A methionine on a helix, its flexible, greasy side chain next in sequence to a phenylalanine, marked this site on the HPt domain-containing protein from Pelagibacterium.

The target sequence was: MHFMVEPAAWQGLDSPRIDRTNRPIDLVHLARQTLGDRGLECEVLRMFETQVIAYFERIKASRDPYEITLGLHTLKGASRGIGAVTLAALAEAAEAEFGTNGALEDETLDDLAMAVHEVCAYISTLVAD

The binder was an antibody Fv, which began as: VH: QVQLQESGPGLVKPSETLSLTCTVSGFSIRRNLWHWVRQAPGKGLEWLGVIHTAIIKFYNTPFTSRLTISVDTSKNQFSLKLSSVTAADTAVYYCARLRSGAFDHWGQGTLVTVSS VL: EIVLTQSPDFQSVTPKEKVTITCRASQSVGKYLHWYQQKPDQSPKLLIKHASELASGIPSRFSGSGSGTDFTLTINSLEAEDAATYYCQQWRTPFLTFGQGTKLEIK

Predicted structure:
């Protein structure tokens, strides 16, 4: 039995764009976690922005399975904490892929990179600087 | 008044786990970012990491494999565990609150000596 | 990582002098640079936040200036109680860092 739909074949030049009108961060979730404290919210967002890129770059550069696993787990947890649901889901999928295969596909790393950049760009619009 | 106080053993054997607790009084632990900072004798200040109760925690790069920071909301405390310690981990350990990028409250510090 | 380099490492000073300590960041931190005073066997104490804002309860002889990469802490008319080690601190890029410290001694 052959699956009737191949994801790569459907994502060619004519693939519909995934509509991501949802914000990269669930701000209701973030407000709930910070108890409505705007000052705390900004500090948490700045902390995430300043550190998430470094963690991701370490995941990309590392050859140590422990560092990669820890980095993916940390990225998943931090992303869930601030309400970056898409990034958290991608980190979880990458964690599972690495656990199964001992490696991350280039597409997985590209998806993570795009999600990290999107979240960081969004944070920049939210915090005064 | 917000007050922070470190507690825990002052002597830890090499290869064992250093464990400290910061007790916070006069303020809710859930409304702040909590940090651990240490200072080796005669040396400068070194940031270890940060936690918020429900959102995130981050550790400074040298400590990512050995450091765990956790919170006990029922006791209004947060804790540090540093595994596999060596003499290089001998330091005064401070807990601190960060607001608007700066540490406006510090504990009094506790010296932890790593020695056989 | 942003490295903060303070100058001087050590200075012997006379009361009533004006003292200037510098902090240079390896990358811009905007105005997000903070200063602390630490006396022997004591915890650090916040002096200046955001380059130039005096913290609550800090005497007006302390002032701060700068933005971007170059910052200055000034003590106008030094007092004996100002003998301490001074640290700058930032948190703009991946990890929070401190300068190496500047120790001031009287005489």
């Amino acid at each position: 039995m052959h699956f009737m739909v191949e994801p790569a074949a459907w994502q060619g030049l004519d693939s519909p764009r995934i509509d991501r009108t949802n914000r990269p961060i669930d701000l209701v979730h973030l407000a709930r976690q910070t108890l409505g404290d705007r000052g705390l919210e900004c500090e948490v967002l700045r902390m995430f922005e300043t550190q998430v890129i470094a963690y991701f770059e370490r995941i990309k550069a590392s050859r140590d399975p422990y560092e990669i696993t820890l980095g993916l787990h940390t990225l998943k947890g931090a992303s869930r904490g601030i309400g970056a649901v898409t990034l958290a889901a991608l980190a979880e999928a990458a964690e599972a892929e690495f656990g199964t295969n001992g490696a991350l596909e280039d597409e997985t790393l590209d998806d993570l990179a795009m999600a990290v950049h999107e979240v960081c760009a969004y944070i920049s619009t939210l915090v005064a600087d | 008044q917000v007050q922070l106080q470190e507690s825990g053993p002052g002597l830890v054997k090499p290869s064992e786990t250093l464990s400290l607790t910061c007790t916070v009084s006069g303020f809710s632990i859930r409304r702040n970012l909590w940090h651990w900072v240490r200072q080796a004798p005669g040396k400068g200040l070194e940031w270890l990491g940060v936690i918020h109760t429900a959102i995130i925690k981050f550790y400074n790069t040298p400590f990512t494999s050995r450091l765990t920071i956790s919170v006990d909301t029922s006791k209004n405390q947060f804790s540090l565990k540093l595994s596999s310690v060596t003499a290089a981990d001998t330091a005064v350990y401070y807990c601190a609150r960060l607001r608007s990028g700066a540490f406006d409250h510090w504990g009094q510090g506790t010296l932890v000596t790593v020695s056989s | 990582e942003i490295v903060l380099t303070q100058s001087p490492d050590f200075q012997s000073v006379t009361p009533k002098e004006k003292v200037t300590i510098t902090c240079r960041a390896s990358q811009s931190v905007g105005k997000y640079l903070h200063w602390y005073q630490q006396k022997p066997d004591q915890s650090p104490k916040l002096l200046i936040k955001h380059a130039s804002e005096l913290a609550s309860g800090i005497p007006s002889r302390f002032s701060g200036s700068g933005s971007g990469t170059d910052f200055t802490l000034t003590i106008n008319s030094l007092e004996a109680e100002d003998a301490a080690t001074y640290y700058c601190q930032q948190w703009r890029t991946p990890f929070l860092t401190f300068g190496q410290g500047t120790k001031l001694e009287i005489k």

Structures and outcomes alike were computed rather than measured, so every effect on binding is a prediction. Numbering runs sequentially along each chain and follows no antibody scheme. Binder residues are labelled heavy or light, and unlabelled ones, like that methionine, M47, are the target's. Each variant was built on and compared with the template, the best design up to that point.

The predicted verdict on heavy I55E, in CDR-H2, was a greatly improved binder. The starting Fv could not be placed reliably on the target, whereas this variant could, although its glutamate only grazed G77. So faint a contact hardly explained the gain, but a partly exposed position may have suited a charged side chain better than a greasy one. This variant became the template.

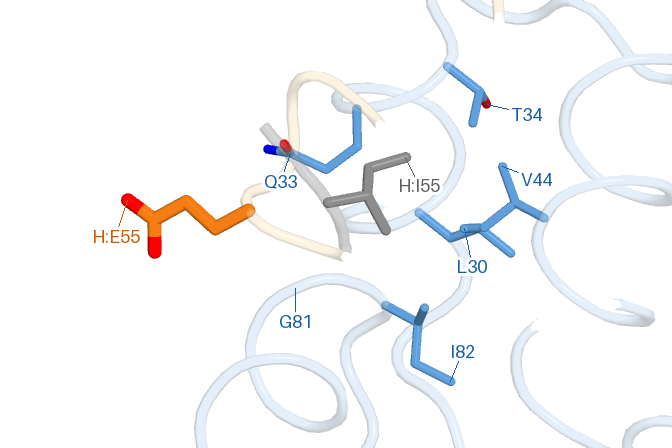
Heavy I55E, with the old side chain in gray, the new one in orange, and target residues including Q33, T34, G81 and I82 in blue. Only one of the repeated predictions is pictured each time, with dashes for its possible hydrogen bonds; the text goes by what most predictions agree on, which may be fewer bonds.

For heavy Y59N in CDR-H2 with heavy S100H in CDR-H3, the computed binding outlook was negative. Both positions used their backbones to hydrogen-bond to the target, heavy 59 to Y55 and heavy 100 to E43, and both bonds survived. The contacts thus left the loss unexplained, and neither replacement was kept.

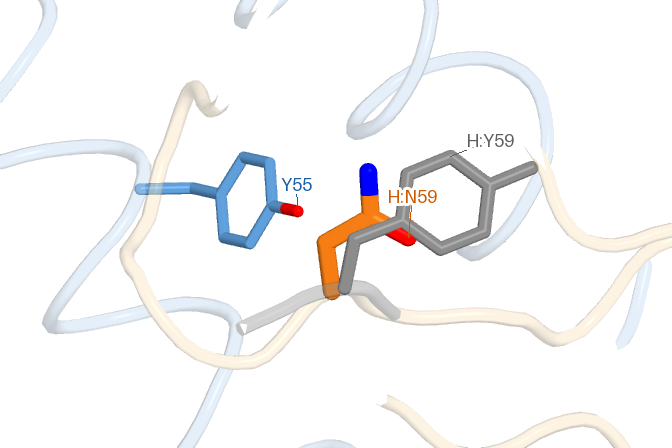
Heavy Y59N beside target Y55.

With heavy S28F in place in CDR-H1, the binder was predicted to roughly match the template. The serine had only brushed L35, and the phenylalanine found no lasting contact. The position seemed too peripheral for a large ring to gain anything, and the serine stayed.

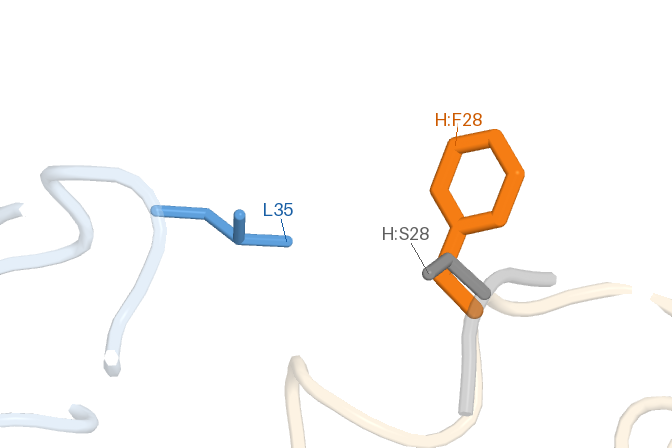
Heavy S28F near target L35.

Heavy F58Y, in CDR-H2, was judged in the modelling a severely impaired binder. The phenylalanine had nestled among M47, F48, Q51, Y55, T74 and A78, and with tyrosine the Fv no longer had a dependable placement. The only addition was a hydroxyl, which suggested a snug, largely nonpolar pocket lacking either room or a hydrogen-bond partner for it. The template was unchanged.

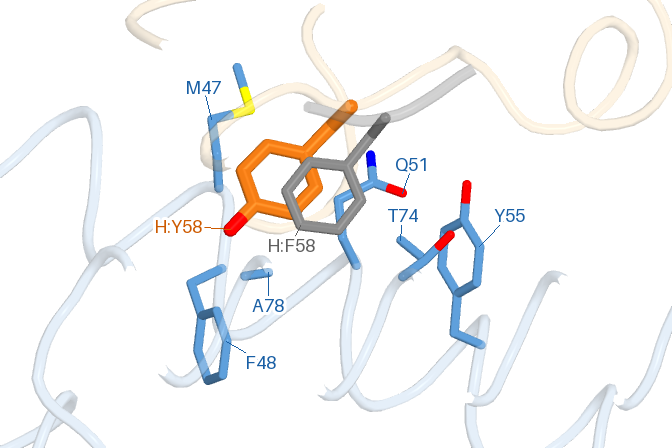
Heavy F58Y with target M47, F48, Q51, Y55, T74 and A78.

The predicted binding outlook for light P94G, in CDR-L3, was positive. The proline had rested against T50 and A54 while its backbone hydrogen-bonded to Q51. Glycine gave up the packing but kept the bond, and neighbouring light F95 gained contact with Q51. A more flexible backbone perhaps let that ring settle better. The replacement was carried forward.

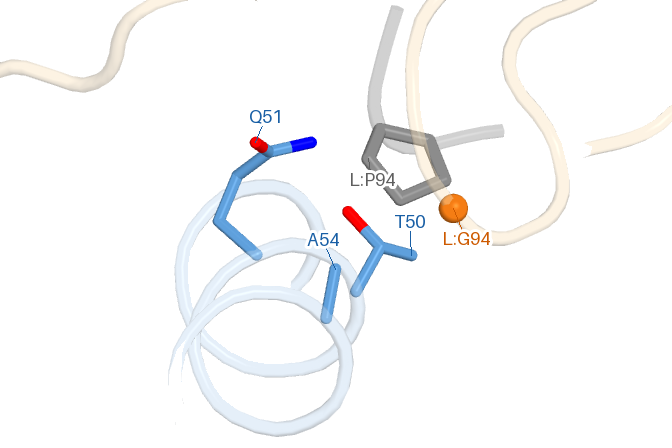
Light P94G alongside target T50, Q51 and A54.

Carrying both heavy F58L and light F95L, the binder was expected to underperform the template. Heavy L58 reached only T50 and Q51 in place of the whole pocket, and light L95 traded packing against Q51, A54 and Y55 for a glancing touch on T50. New contacts formed elsewhere, but the backbone bonds from heavy E55 to A78 and heavy Y59 to Y55 were lost. Leucine probably lacked the breadth of a ring, though the cost could not be divided between the replacements. Both phenylalanines stayed.

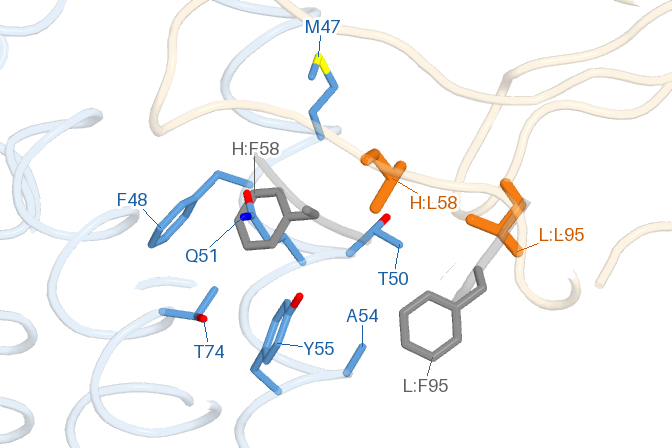
Heavy F58L and light F95L with target residues including M47, T50, Q51 and Y55.

For heavy E55L with heavy L98I in CDR-H3, the computed verdict was a much poorer binder. In the template, heavy E55 by now lay against G77 and shared a main-chain hydrogen bond with A78. Leucine lost these and met Q33 and G81, while adjacent heavy I56 shifted from G81 to M47 and F48. Heavy 98 lost its faint contact with E43. A hydrophobic residue at heavy 55 may have pulled the loop out of position, but its effect was not isolated. The pair was dropped.

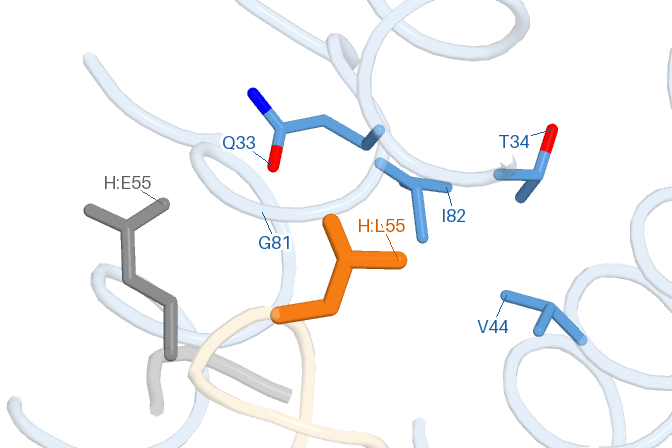
Heavy E55L near target Q33, T34, G81 and I82, with the old binder superposed on the new pose.

Heavy L33Y, in CDR-H1, had a strongly negative predicted outlook. The leucine had lain against E43 and M47, and the tyrosine variant could not be positioned with confidence. A long, rigid ring was presumably too much for the space against this helix, and the leucine was retained.

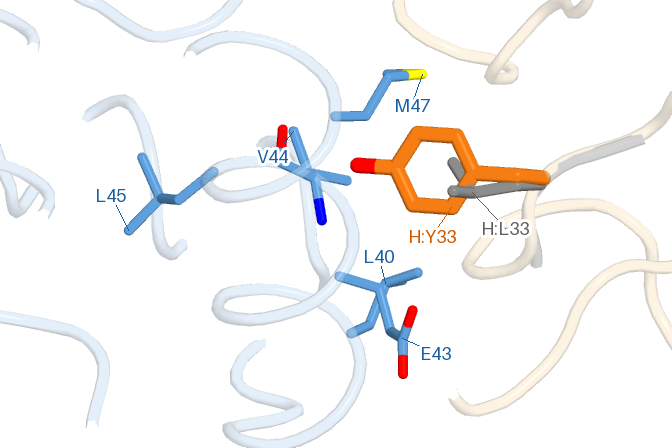
Heavy L33Y, superposed on the earlier design's pose, with target L40, E43, V44, L45 and M47.

With heavy V50L in CDR-H2, the modelled binder fell short of the template. Valine and leucine both pressed against M47, so the contacts gave no clear reason. The longer side chain may have crowded a spot that valine already filled, and it was not adopted.

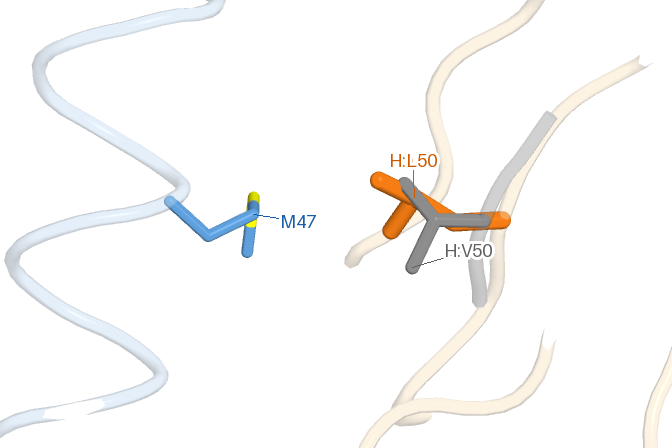
Heavy V50L next to target M47.

The prediction for heavy E55G was an impaired binder. Glycine only skimmed G77 and A78, without the main-chain bond to the latter. Heavy A54 picked up Q33, but heavy H52 lost L40. Since glycine can make the same backbone bond in principle, the glutamate side chain probably helped indirectly, by favouring the loop shape that presented it. Glutamate remained.

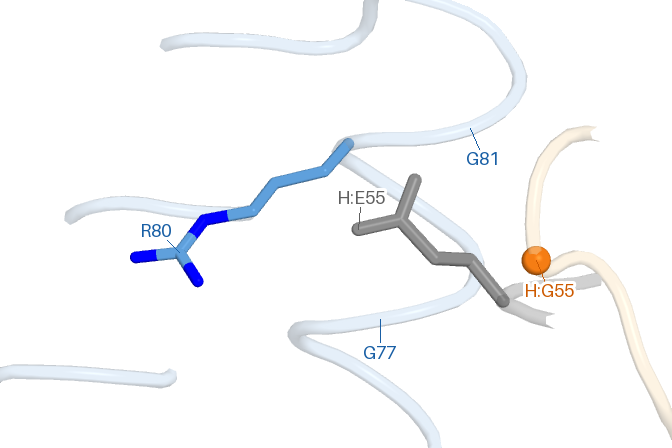
Heavy E55G with target G77, R80 and G81.

For heavy N32F in CDR-H1 together with heavy H52F in CDR-H2, the computed outlook was strongly positive. Heavy 32 just brushed L40 before and after. Heavy H52 had hydrogen-bonded to the Q33 backbone and leaned on L40 and V44. Phenylalanine forfeited that bond but spread across Q33, T34, L40 and V44, and heavy R30 now bonded to the Q33 backbone. A nonpolar ring plausibly suited the leucine and valine beneath it, though neither replacement was tested alone. Both entered the template.

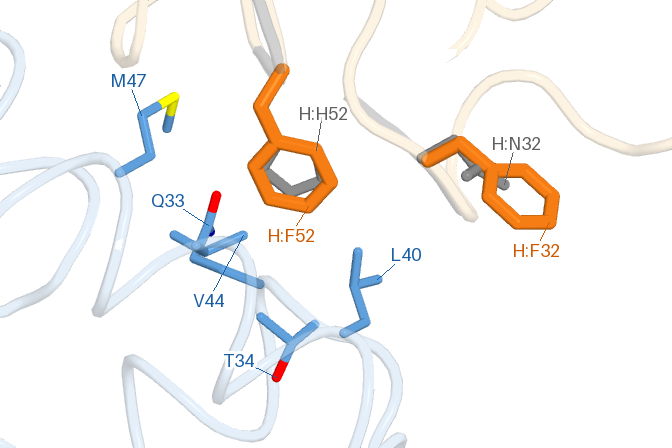
Heavy H52F and heavy N32F with target Q33, T34, L40, V44 and M47.

With heavy F52L in place, the binder was predicted to fall far below the new template. Leucine held T34 and L40 but let go of Q33 and V44. Nearby heavy T53 and heavy I56 took up Q33, yet heavy L33 lost M47, heavy I56 lost I82, and the bond from heavy E55 to A78 disappeared. Hydrophobicity alone was apparently insufficient, and the flat ring may have braced the surrounding loops. It was kept.

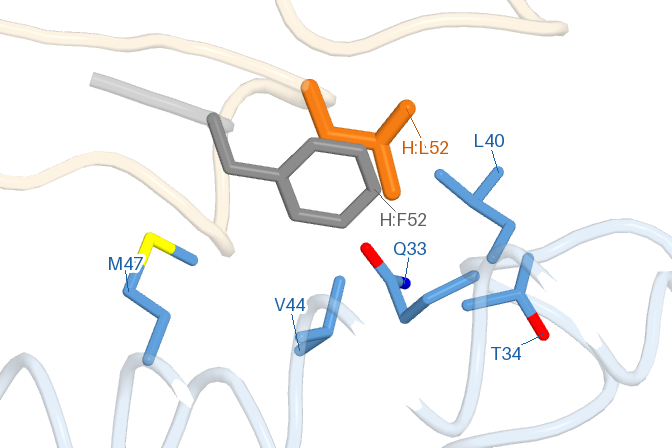
Heavy F52L among target Q33, T34, L40, V44 and M47.

Light T93N, in CDR-L3, came out of the modelling as a roughly equivalent binder. Either small polar side chain made only marginal contact with T50. Light R92 gained a salt bridge to D129 without evident benefit, perhaps because ion pairs open to water often contribute little. The template kept its threonine.

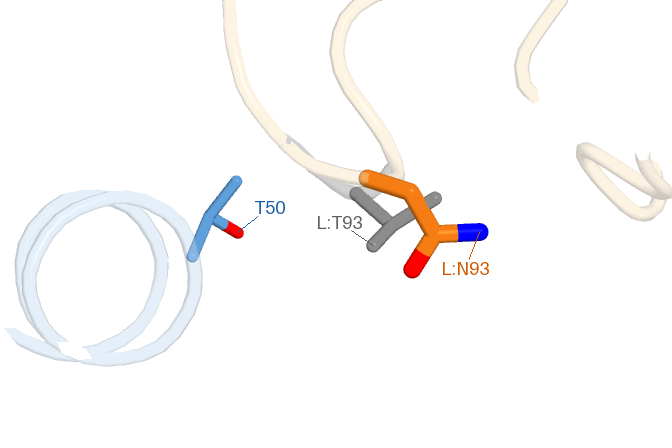
Light T93N beside target T50.

The expected binding outlook for heavy L33M was negative. Methionine preserved the contacts with E43 and M47 and added V44, but heavy R30 lost its bond to the Q33 backbone. As with tyrosine, a longer side chain may have fitted less well here, with methionine's flexibility softening the penalty. Leucine stayed.

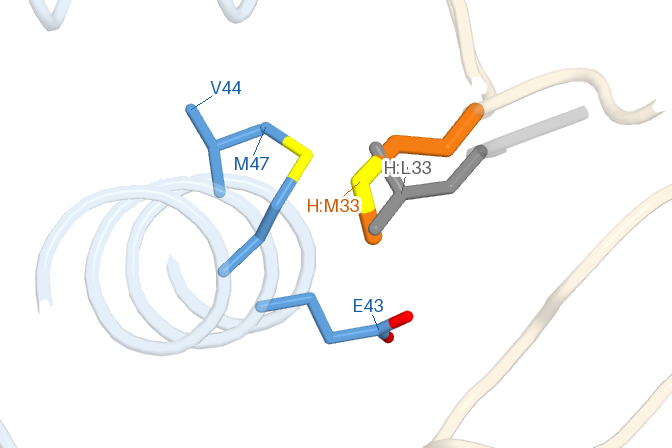
Heavy L33M with target E43, V44 and M47.

Bearing heavy F58N, the binder was computed to underperform the template by a wide margin. Asparagine left the pocket and met only T50. The backbone bonds to A78 and Y55 were lost, as was the contact of heavy R30 with L35, and new contacts with L40, E43 and V44 did not compensate. A small polar amide seemed unable to stand in for a buried ring, and it was set aside.

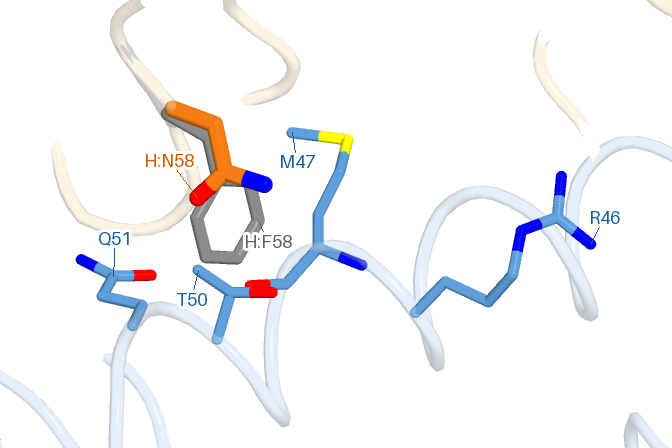
Heavy F58N near target R46, M47, T50 and Q51, with the old binder superposed on the new pose.

For heavy T53G in CDR-H2 with light W91T in CDR-L3, the predicted verdict was a poorer binder. Heavy 53 lost a slight touch on Q33. Light W91 had covered M47 and Q51, whereas threonine scarcely reached R46. Heavy L33 also lost M47 and heavy R30 released Q33 and L35, while CDR-H3 gained contacts with E43. Removing the broad indole looked the likelier cause, but the pairing left that open. Neither replacement was kept.

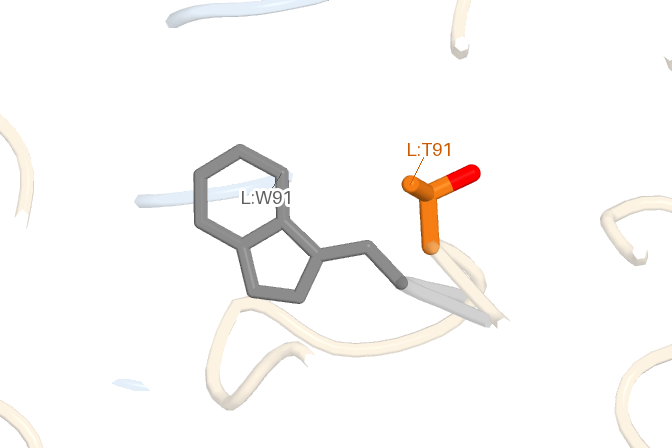
Light W91T, with the old binder superposed on the new pose and no target residue near enough to draw.

The best design overall combined heavy N32F, heavy H52F, heavy I55E and light P94G. It was predicted to bind far better than the start, with a confidently modelled interface.

Its sequence was: VH: QVQLQESGPGLVKPSETLSLTCTVSGFSIRRFLWHWVRQAPGKGLEWLGVIFTAEIKFYNTPFTSRLTISVDTSKNQFSLKLSSVTAADTAVYYCARLRSGAFDHWGQGTLVTVSS VL: EIVLTQSPDFQSVTPKEKVTITCRASQSVGKYLHWYQQKPDQSPKLLIKHASELASGIPSRFSGSGSGTDFTLTINSLEAEDAATYYCQQWRTGFLTFGQGTKLEIK

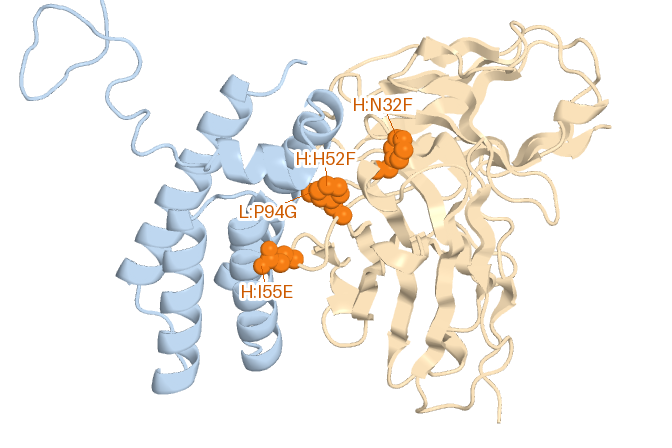
The whole final complex, with the target in pale blue, the binder in pale orange, and side chains that differ from the start as orange spheres.

What the predictions favoured was closely fitted hydrophobic cover over M47 and its helical neighbours. Heavy 58 called for phenylalanine in the pocket formed by M47, F48, Q51, Y55, T74 and A78, and heavy 52 for another over Q33, T34, L40 and V44. Against M47 itself, modest aliphatic side chains did best: leucine at heavy 33 and valine at heavy 50. Light W91 and light F95 extended the aromatic surface around Q51, though each was replaced only as part of a pair, and glycine was preferred to proline at light 94.

Polar contacts surrounded this core. Glutamate was the favoured residue at heavy 55, where the main chain bonded to A78, and the backbones of heavy Y59, heavy S100 and light G94 bonded to Y55, E43 and Q51, respectively. Heavy R30 bonded to the Q33 backbone and heavy R31 formed a salt bridge with D37, although neither arginine was varied. Heavy 28 and light 93, at the rim, tolerated the replacements tried. The predictions argued against trading the central rings for smaller side chains, adding a hydroxyl at heavy 58, lengthening heavy 33 or heavy 50, and putting a greasy residue or glycine at heavy 55.